# Mutants of a minibinder against the exodeoxyribonuclease 7 small subunit

The target was the exodeoxyribonuclease 7 small subunit from Coxiella burnetii.

Target sequence: MPRKKTENFNFEASLNELTALVEKLEQGDLTLEESLQNFERGVGLVRSCQQALSDAEQKVKVLINQDGAETLVPFELETKTD

Starting binder sequence: SSDPNSELGIAEQILQKIREGQEILLNSAATLKRLAKQYIAMYERKLAAGELDEEEERDARRLKAGLEALVALIKIFEAQ

Here is the predicted structure of the unmutated complex.
Amino acid sequence: MPRKKTENFNFEASLNELTALVEKLEQGDLTLEESLQNFERGVGLVRSCQQALSDAEQKVKVLINQDGAETLVPFELETKTD
Amino acid sequence: SSDPNSELGIAEQILQKIREGQEILLNSAATLKRLAKQYIAMYERKLAAGELDEEEERDARRLKAGLEALVALIKIFEAQ
């Protein structure tokens, strides 16, 4: 079973790279093969960044619950009983 | 009332930044999909025009298929 090191995900750098890739693709100066490589990278970055955001959201919600702040989980779905 | 330095205020600021990041990702995904479709259409036009030799045609069809697969992946991402 191969062992992989846990990589430190740099969300800000990844988001900056994604934005730059989109701009490069929008300019249209790439060969089709270069464009495909950049599209593949861009889709991968979208997926990785979304996972990081989802993980962060979950952690914030858990920490709020552990502190007994029920009003923040879910923070937009409070219902009035009367 | 909400104090921005309270635990509640800090948590709300963090969640707002997460939402901002999610919005950027959705916009980027939609742009990637639109651009991929534009590239696909460009190569469909070149294939139809007969401007490519046999090797170029094979490469264009392969790379176009790759872009189509990526569009499908983006659609799956958007549906989640």
């Amino acid at each position: 079973m191969p062992r992989k090191k846990t990589e430190n995900f740099n969300f800000e750098a990844s988001l900056n790279e994604l934005t730059a890739l989109v701009e490069k693709l929008e300019q249209g100066d790439l060969t089709l093969e270069e464009s495909l490589q950049n599209f593949e990278r861009g889709v991968g970055l979208v997926r990785s960044c979304q996972q990081a955001l989802s993980d962060a959201e979950q952690k914030v919600k858990v920490l709020i619950n552990q502190d007994g702040a029920e009003t923040l989980v879910p923070f937009e779905l409070e219902t009035k009983t009367d | 009332s909400s104090d921005p330095n309270s635990e509640l205020g800090i948590a709300e600021q963090i969640l707002q930044k997460i939402r901002e990041g999610q919005e950027i990702l959705l916009n980027s995904a939609a742009t990637l999909k639109r651009l991929a479709k534009q590239y696909i259409a460009m190569y469909e036009r070149k294939l139809a025009a007969g401007e490519l030799d046999e090797e170029e045609e094979r490469d264009a069809r392969r790379l176009k298929a790759g872009l189509e697969a990526l569009v499908a992946l983006i659609k799956i991402f958007e549906a989640q």

All structures and effects on binding described here were computed by a model, not measured.

1. The first mutant combined E7P and L63I, and it was predicted to bind better than the starting design. In binder helix 1, E7 had lain near the target's D67, another negative charge, whereas proline made no lasting contact. In helix 2, isoleucine at 63 met target L32, E33 and L36, just as leucine had. Relief of charge repulsion was a plausible cause, but this mutant could not separate the two mutations. Both were carried forward in the new parent, the best design so far.

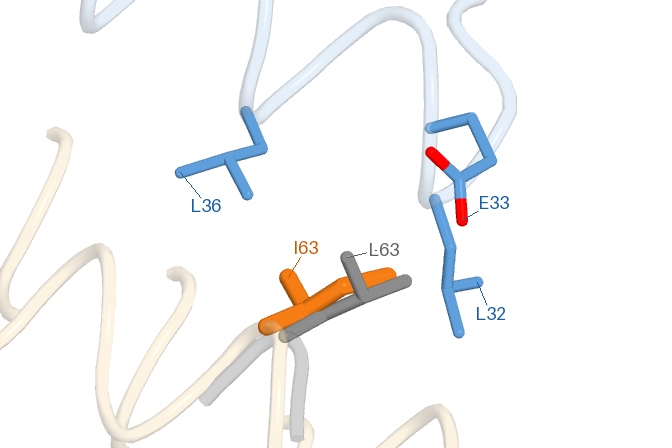
L63I beside target L32, E33 and L36, with the old side chain in gray, the new one in orange and the target's residues in blue. The close-ups each come from a single predicted structure, whose polar contacts are dashed; the text follows the consensus of the predictions, so the two can differ.

2. With Y39L in helix 1, the modelled interface deteriorated. The tyrosine had rested against target S35 and F39 and formed a hydrogen bond to the backbone of target L25. Leucine, which is shorter and has no hydroxyl, retained only the contact with F39. The site appeared to need the reach and polar tip of tyrosine, and the parent kept Y39.

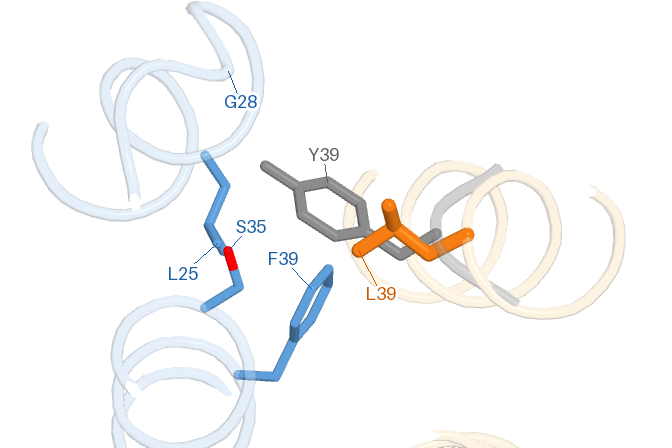
Y39L with target L25, G28, S35 and F39.

3. I63H left predicted binding about the same. Isoleucine had touched target L32, E33 and L36, while the more polar histidine touched only L36. Helix 1 both gained and lost contacts, so it was unclear why the reduced packing carried no evident cost. Like every mutant that merely matched its parent, this one was set aside.

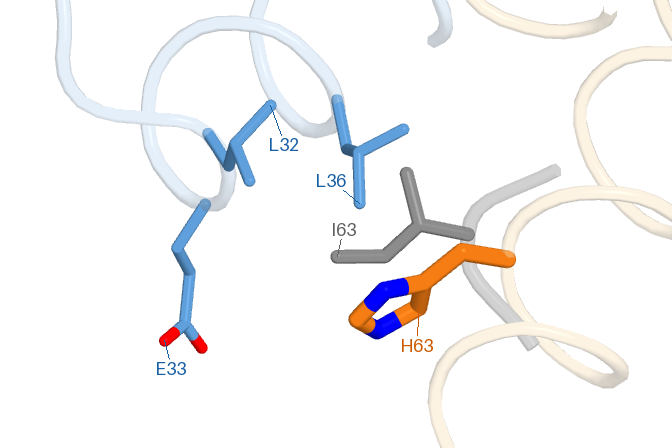
I63H with target L32, E33 and L36.

4. The L8I mutant, altered near the start of helix 1, was neither superior nor inferior by the score. Leucine had leaned on target I64, and isoleucine lay against target D67 instead. Binder R19 also came near the like charge of target K61. Neither shift looked chemically helpful, yet the prediction hardly responded.

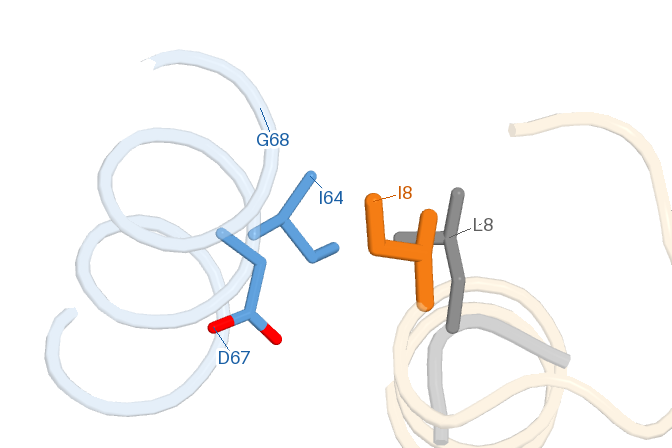
L8I with target I64, D67 and G68.

5. I24K and R34K, both in helix 1, together made no appreciable difference to the modelled interface. I24 had only grazed target L15, whereas the lysine packed against it, as the hydrocarbon stretch of a lysine side chain can. At 34, lysine kept the positive charge but lost arginine's salt bridge to target E26. Either that bridge mattered little or other changes offset its loss, such as new contacts from binder I10 to target L72, V73 and P74.

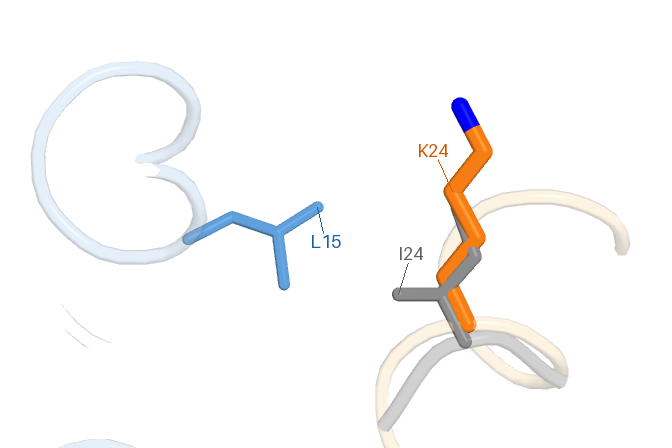
I24K beside target L15.

6. The mutant carrying I24L and Q80N was expected to bind about as well as the parent. Leucine at 24 gave up isoleucine's glancing contact with target L15. Residue 80, in the loop at the binder's C-terminus, had no stable partner as either glutamine or asparagine. Both swaps were conservative, and probably neither had much to disturb.

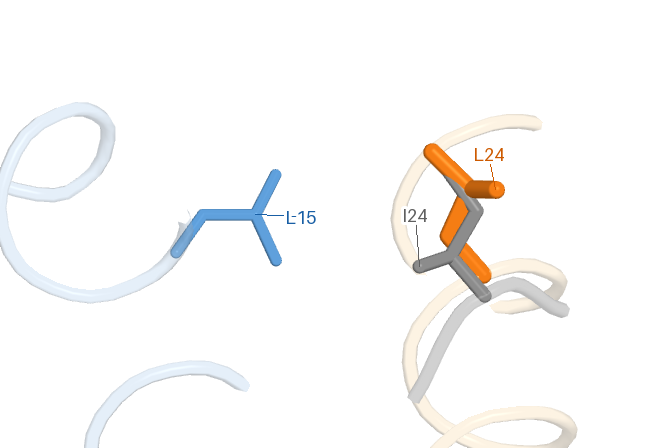
I24L beside target L15.

7. Pairing L32W in helix 1 with F77I in helix 2 gave a poorer predicted binder. Binder L32 had sat against target V22, F39 and G42, and tryptophan added target L18, L21, L25 and N38. Isoleucine at 77 kept phenylalanine's contacts with target V46 and Q50 and added R47. Elsewhere, binder S28 lost target L18, and binder L15 lost target E57 and V60. The large indole may have wedged the helices apart, although neither mutation was tested alone. A longer list of neighbours was evidently no guarantee of a better fit.

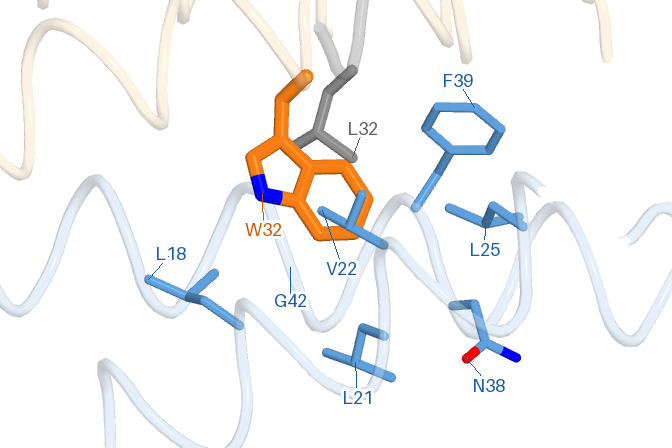
L32W among target L18, L21, V22, L25, N38, F39 and G42.

8. L8M was level with the parent by the score. Where leucine had packed against target I64, the flexible methionine only brushed I64 and A69, while binder I10 and A11 picked up target L72. Taken with L8I, this suggested that the exact shape of the hydrophobic side chain at 8 was unimportant.

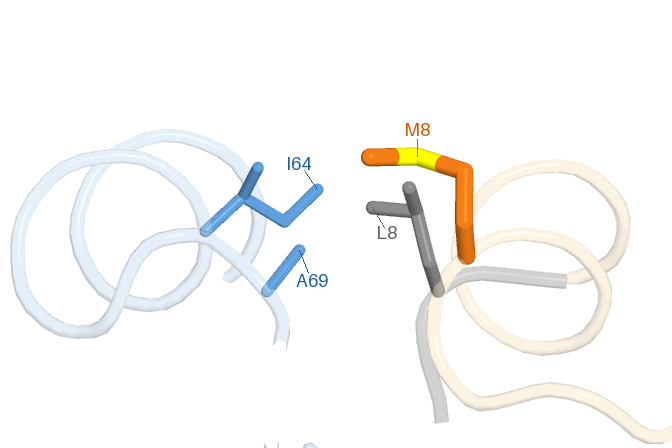
L8M with target I64 and A69.

9. With F77L, the modelled interface improved slightly. Phenylalanine had lain against target V46 and Q50. Leucine instead met target R47, and a backbone hydrogen bond linked it to Q50. One helical turn away, binder L73 gained a contact with target V43. The smaller side chain may have let the end of helix 2 settle more comfortably. F77L joined E7P and L63I in the parent.

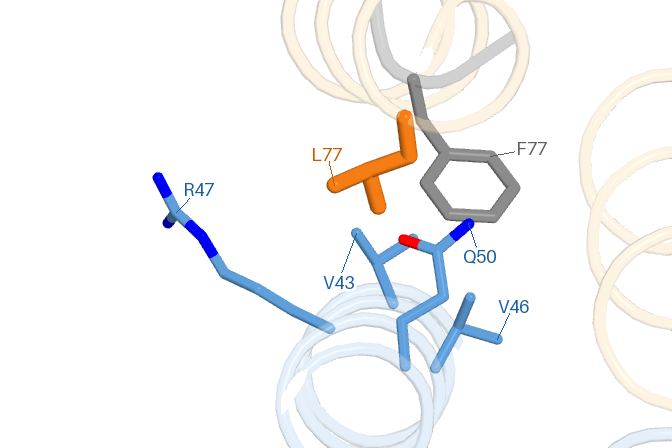
F77L with target V43, V46, R47 and Q50.

10. The L25P mutant was predicted to bind far worse. Binder L25, in the middle of helix 1, had packed against target C49 and Q50. Proline held no consistent contact, and the binder as a whole sat differently on the target. Proline lacks the backbone amide hydrogen that a helix uses for hydrogen bonding, so it probably distorted helix 1. It is much easier to accommodate near the start of a helix, as at position 7. The mutation was dropped.

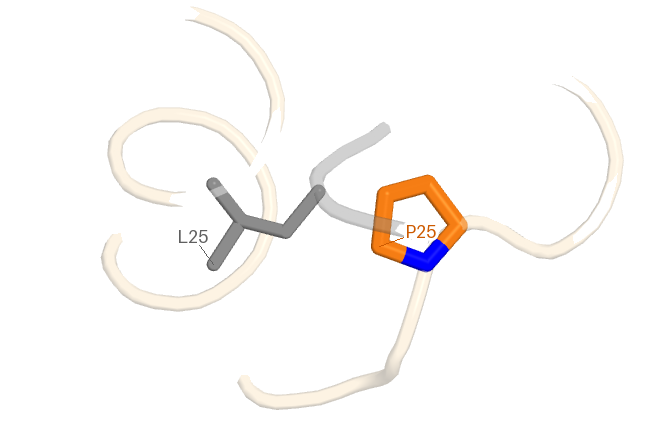
L25P, with the old binder overlaid on the new pose and no target residue near enough to draw.

11. L25F, at the same position, was expected to give a weaker binder. The ring kept leucine's contact with target Q50 but exchanged C49 for V46. Contacts shifted along helix 1: among other gains and losses, binder K17 formed a salt bridge with target E12, binder A11 lost target I64, and binder L32 lost target V43. The ring may have been too bulky to fit without nudging the helix, and the parent retained leucine.

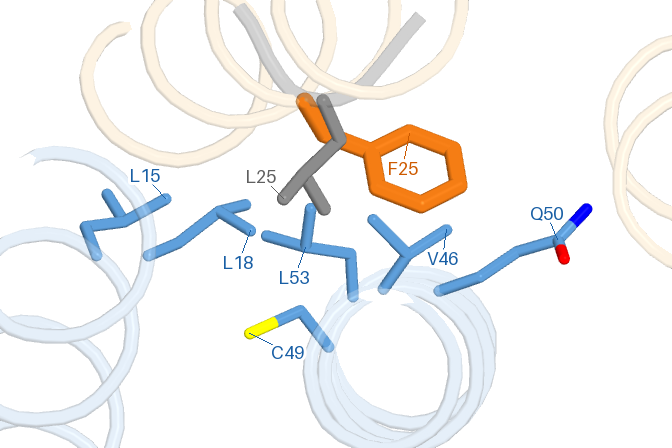
L25F with target L15, L18, V46, C49, Q50 and L53.

12. After L25V, the modelled interface was about as good as before. Valine touched target F11, V46 and C49, where leucine had touched C49 and Q50. Binder L8 and E12 also reached target F75, while binder Y43 lost its hydrogen bond to target S35. Position 25 thus seemed to accept a smaller aliphatic side chain more readily than a larger aromatic one. The parent was unchanged.

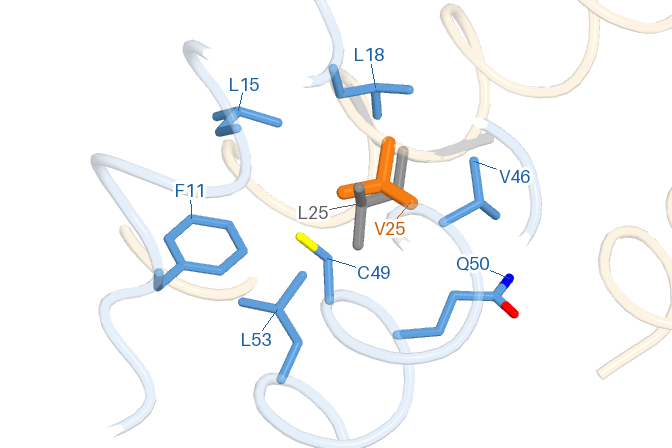
L25V with target F11, L15, L18, V46, C49, Q50 and L53.

13. G66A, in helix 2, had little effect on predicted binding. Glycine had scarcely reached target L36, and alanine's methyl group made a fuller contact. Alanine also generally suits a helix better. However, binder I63 lost target L36, and binder Y39 and Y43 lost their hydrogen bonds to the target, so gains and losses may have cancelled.

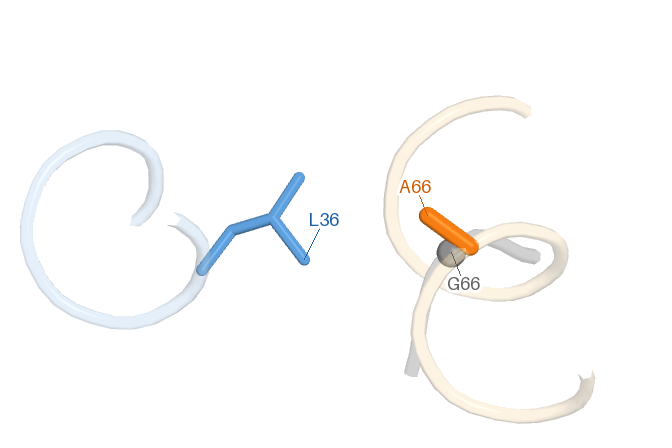
G66A beside target L36.

14. The next mutant combined Y43I with I63L, a return to the starting residue at 63, and it was comparable to the parent by the score. Late in helix 1, isoleucine at 43 preserved tyrosine's contact with target L32 but could not form its hydrogen bond to target S35. Leucine at 63 covered target L32, E33 and L36, as isoleucine had. The retained packing fitted the even result, though small opposing effects could also have been hidden. The pair was not kept.

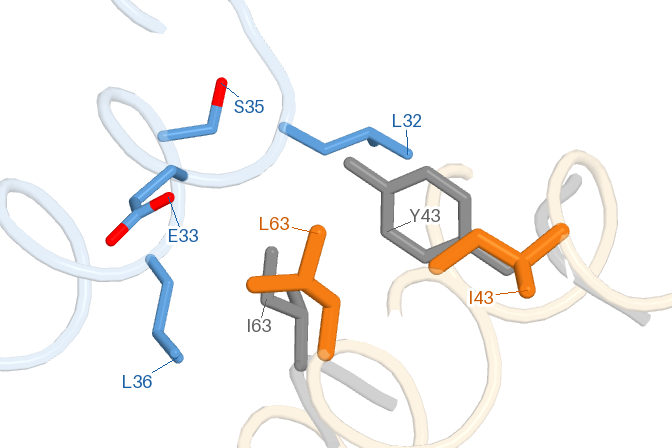
I63L and Y43I with target L32, E33, S35 and L36.

15. L35M, in helix 1, was inferior by the score and was discarded. Methionine maintained leucine's contacts with target E26 and F39 and added target L25. Farther along the helix, binder Y39 lost its hydrogen bond to the backbone of that same L25, and binder Y43 lost its bond to target S35. G66A had shed both bonds without a penalty, so their loss was not a sufficient explanation. The cost of holding a more flexible side chain in place may have contributed.

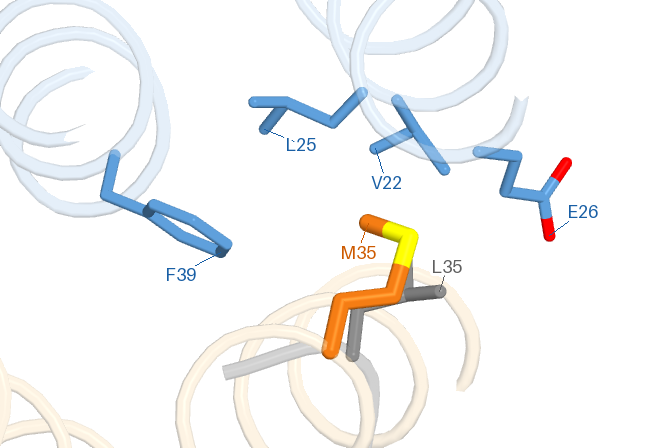
L35M with target V22, L25, E26 and F39.

16. Y43I on its own produced a slightly better predicted binder. Isoleucine again stayed against target L32 and gave up tyrosine's hydrogen bond to target S35. No new contact explained the gain, though a compact aliphatic group may suit the target's leucine. Mutant 14 differed from this one only in having leucine at 63, which hinted at a small preference for isoleucine there. Y43I was added to the parent.

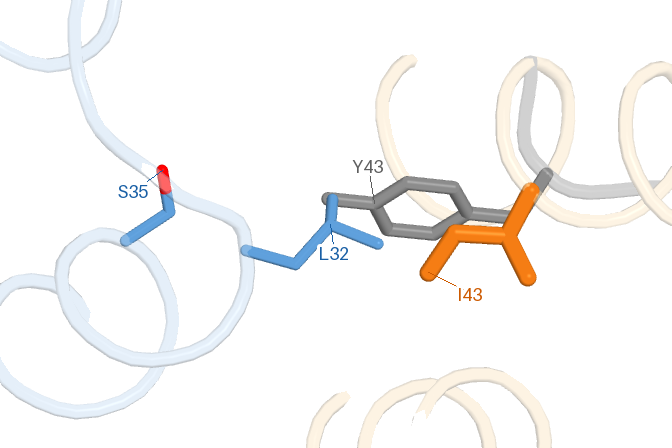
Y43I with target L32 and S35.

17. L25V was tried again, now alongside I43, and was predicted to bind about as well as this parent. Leucine had contacted target L15, C49 and Q50, while valine once more contacted target F11, V46 and C49. Binder L15 lost target V60, and binder P7 and I10 reached target E76. The same outcome in two backgrounds supported the view that either aliphatic residue served at 25.

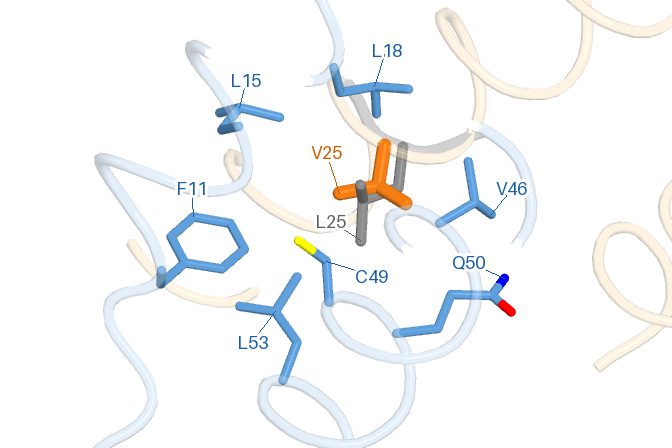
L25V among target F11, L15, L18, V46, C49, Q50 and L53.

18. With R19A in helix 1, the modelled interface neither improved nor deteriorated. Arginine had formed a salt bridge with target E57 but had also lain near the positive charge of target K61. Alanine engaged neither. Removing an attraction and a repulsion together may have left the balance where it was, which is why a salt bridge is best judged along with the charges around it.

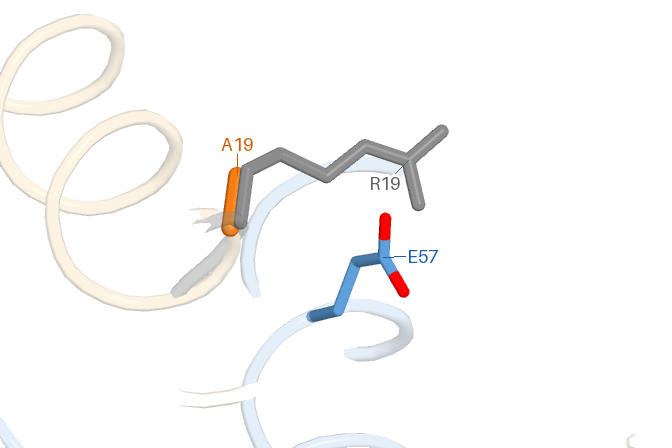
R19A beside target E57.

19. The G66E mutant was expected to be about as strong a binder as the parent. Glutamate packed against target L36, which glycine had only skimmed, but it brought a negative charge near target E40. The salt bridge between binder R34 and target E26 also disappeared. The added packing may have offset the poorer electrostatics, or position 66 may simply have been tolerant, as G66A had also suggested.

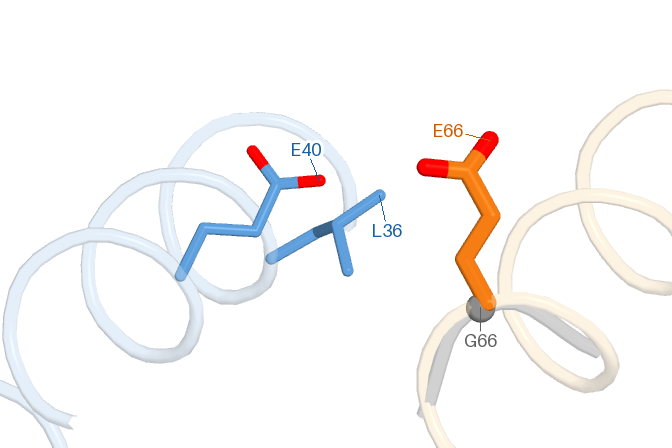
G66E with target L36 and E40.

The best design overall was mutant 16, which carried E7P, Y43I, L63I and F77L. It was predicted to bind far better than the starting design, and its interface was modelled with confidence.

Final binder sequence: SSDPNSPLGIAEQILQKIREGQEILLNSAATLKRLAKQYIAMIERKLAAGELDEEEERDARRIKAGLEALVALIKILEAQ

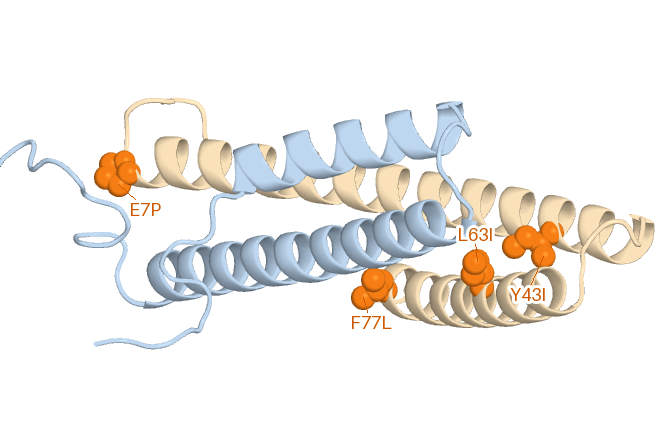
The whole final complex, with the target in pale blue, the binder in pale orange and the side chains that differ from the start as orange spheres.

Against this target, the predictions favored a largely hydrophobic face spread over two unbroken helices. At its centre, binder L32, L35, A36, Y39, L67 and L70 surrounded target F39, while binder L73 and I74 covered target V43. Farther out, binder A11, L15 and I18 lay along the target helix running from L53 to I64. Many of these positions were never varied, so their roles rested on the modelled contacts alone.

Among the binder positions tested singly, the predictions favored leucine or valine at 25, leucine over methionine at 35, and tyrosine over leucine at 39, where the hydroxyl could reach the target's backbone. They slightly favored aliphatic over aromatic side chains at 43 and 77. Proline at 7, which removed a negative charge near target D67, was favored together with isoleucine at 63. Positions 8, 19, 24, 34, 66 and 80 tolerated the mutations tried, some only tested in pairs. The predictions argued most strongly against proline in the middle of helix 1, and also against a bulky ring at 25 and, less certainly, at 32.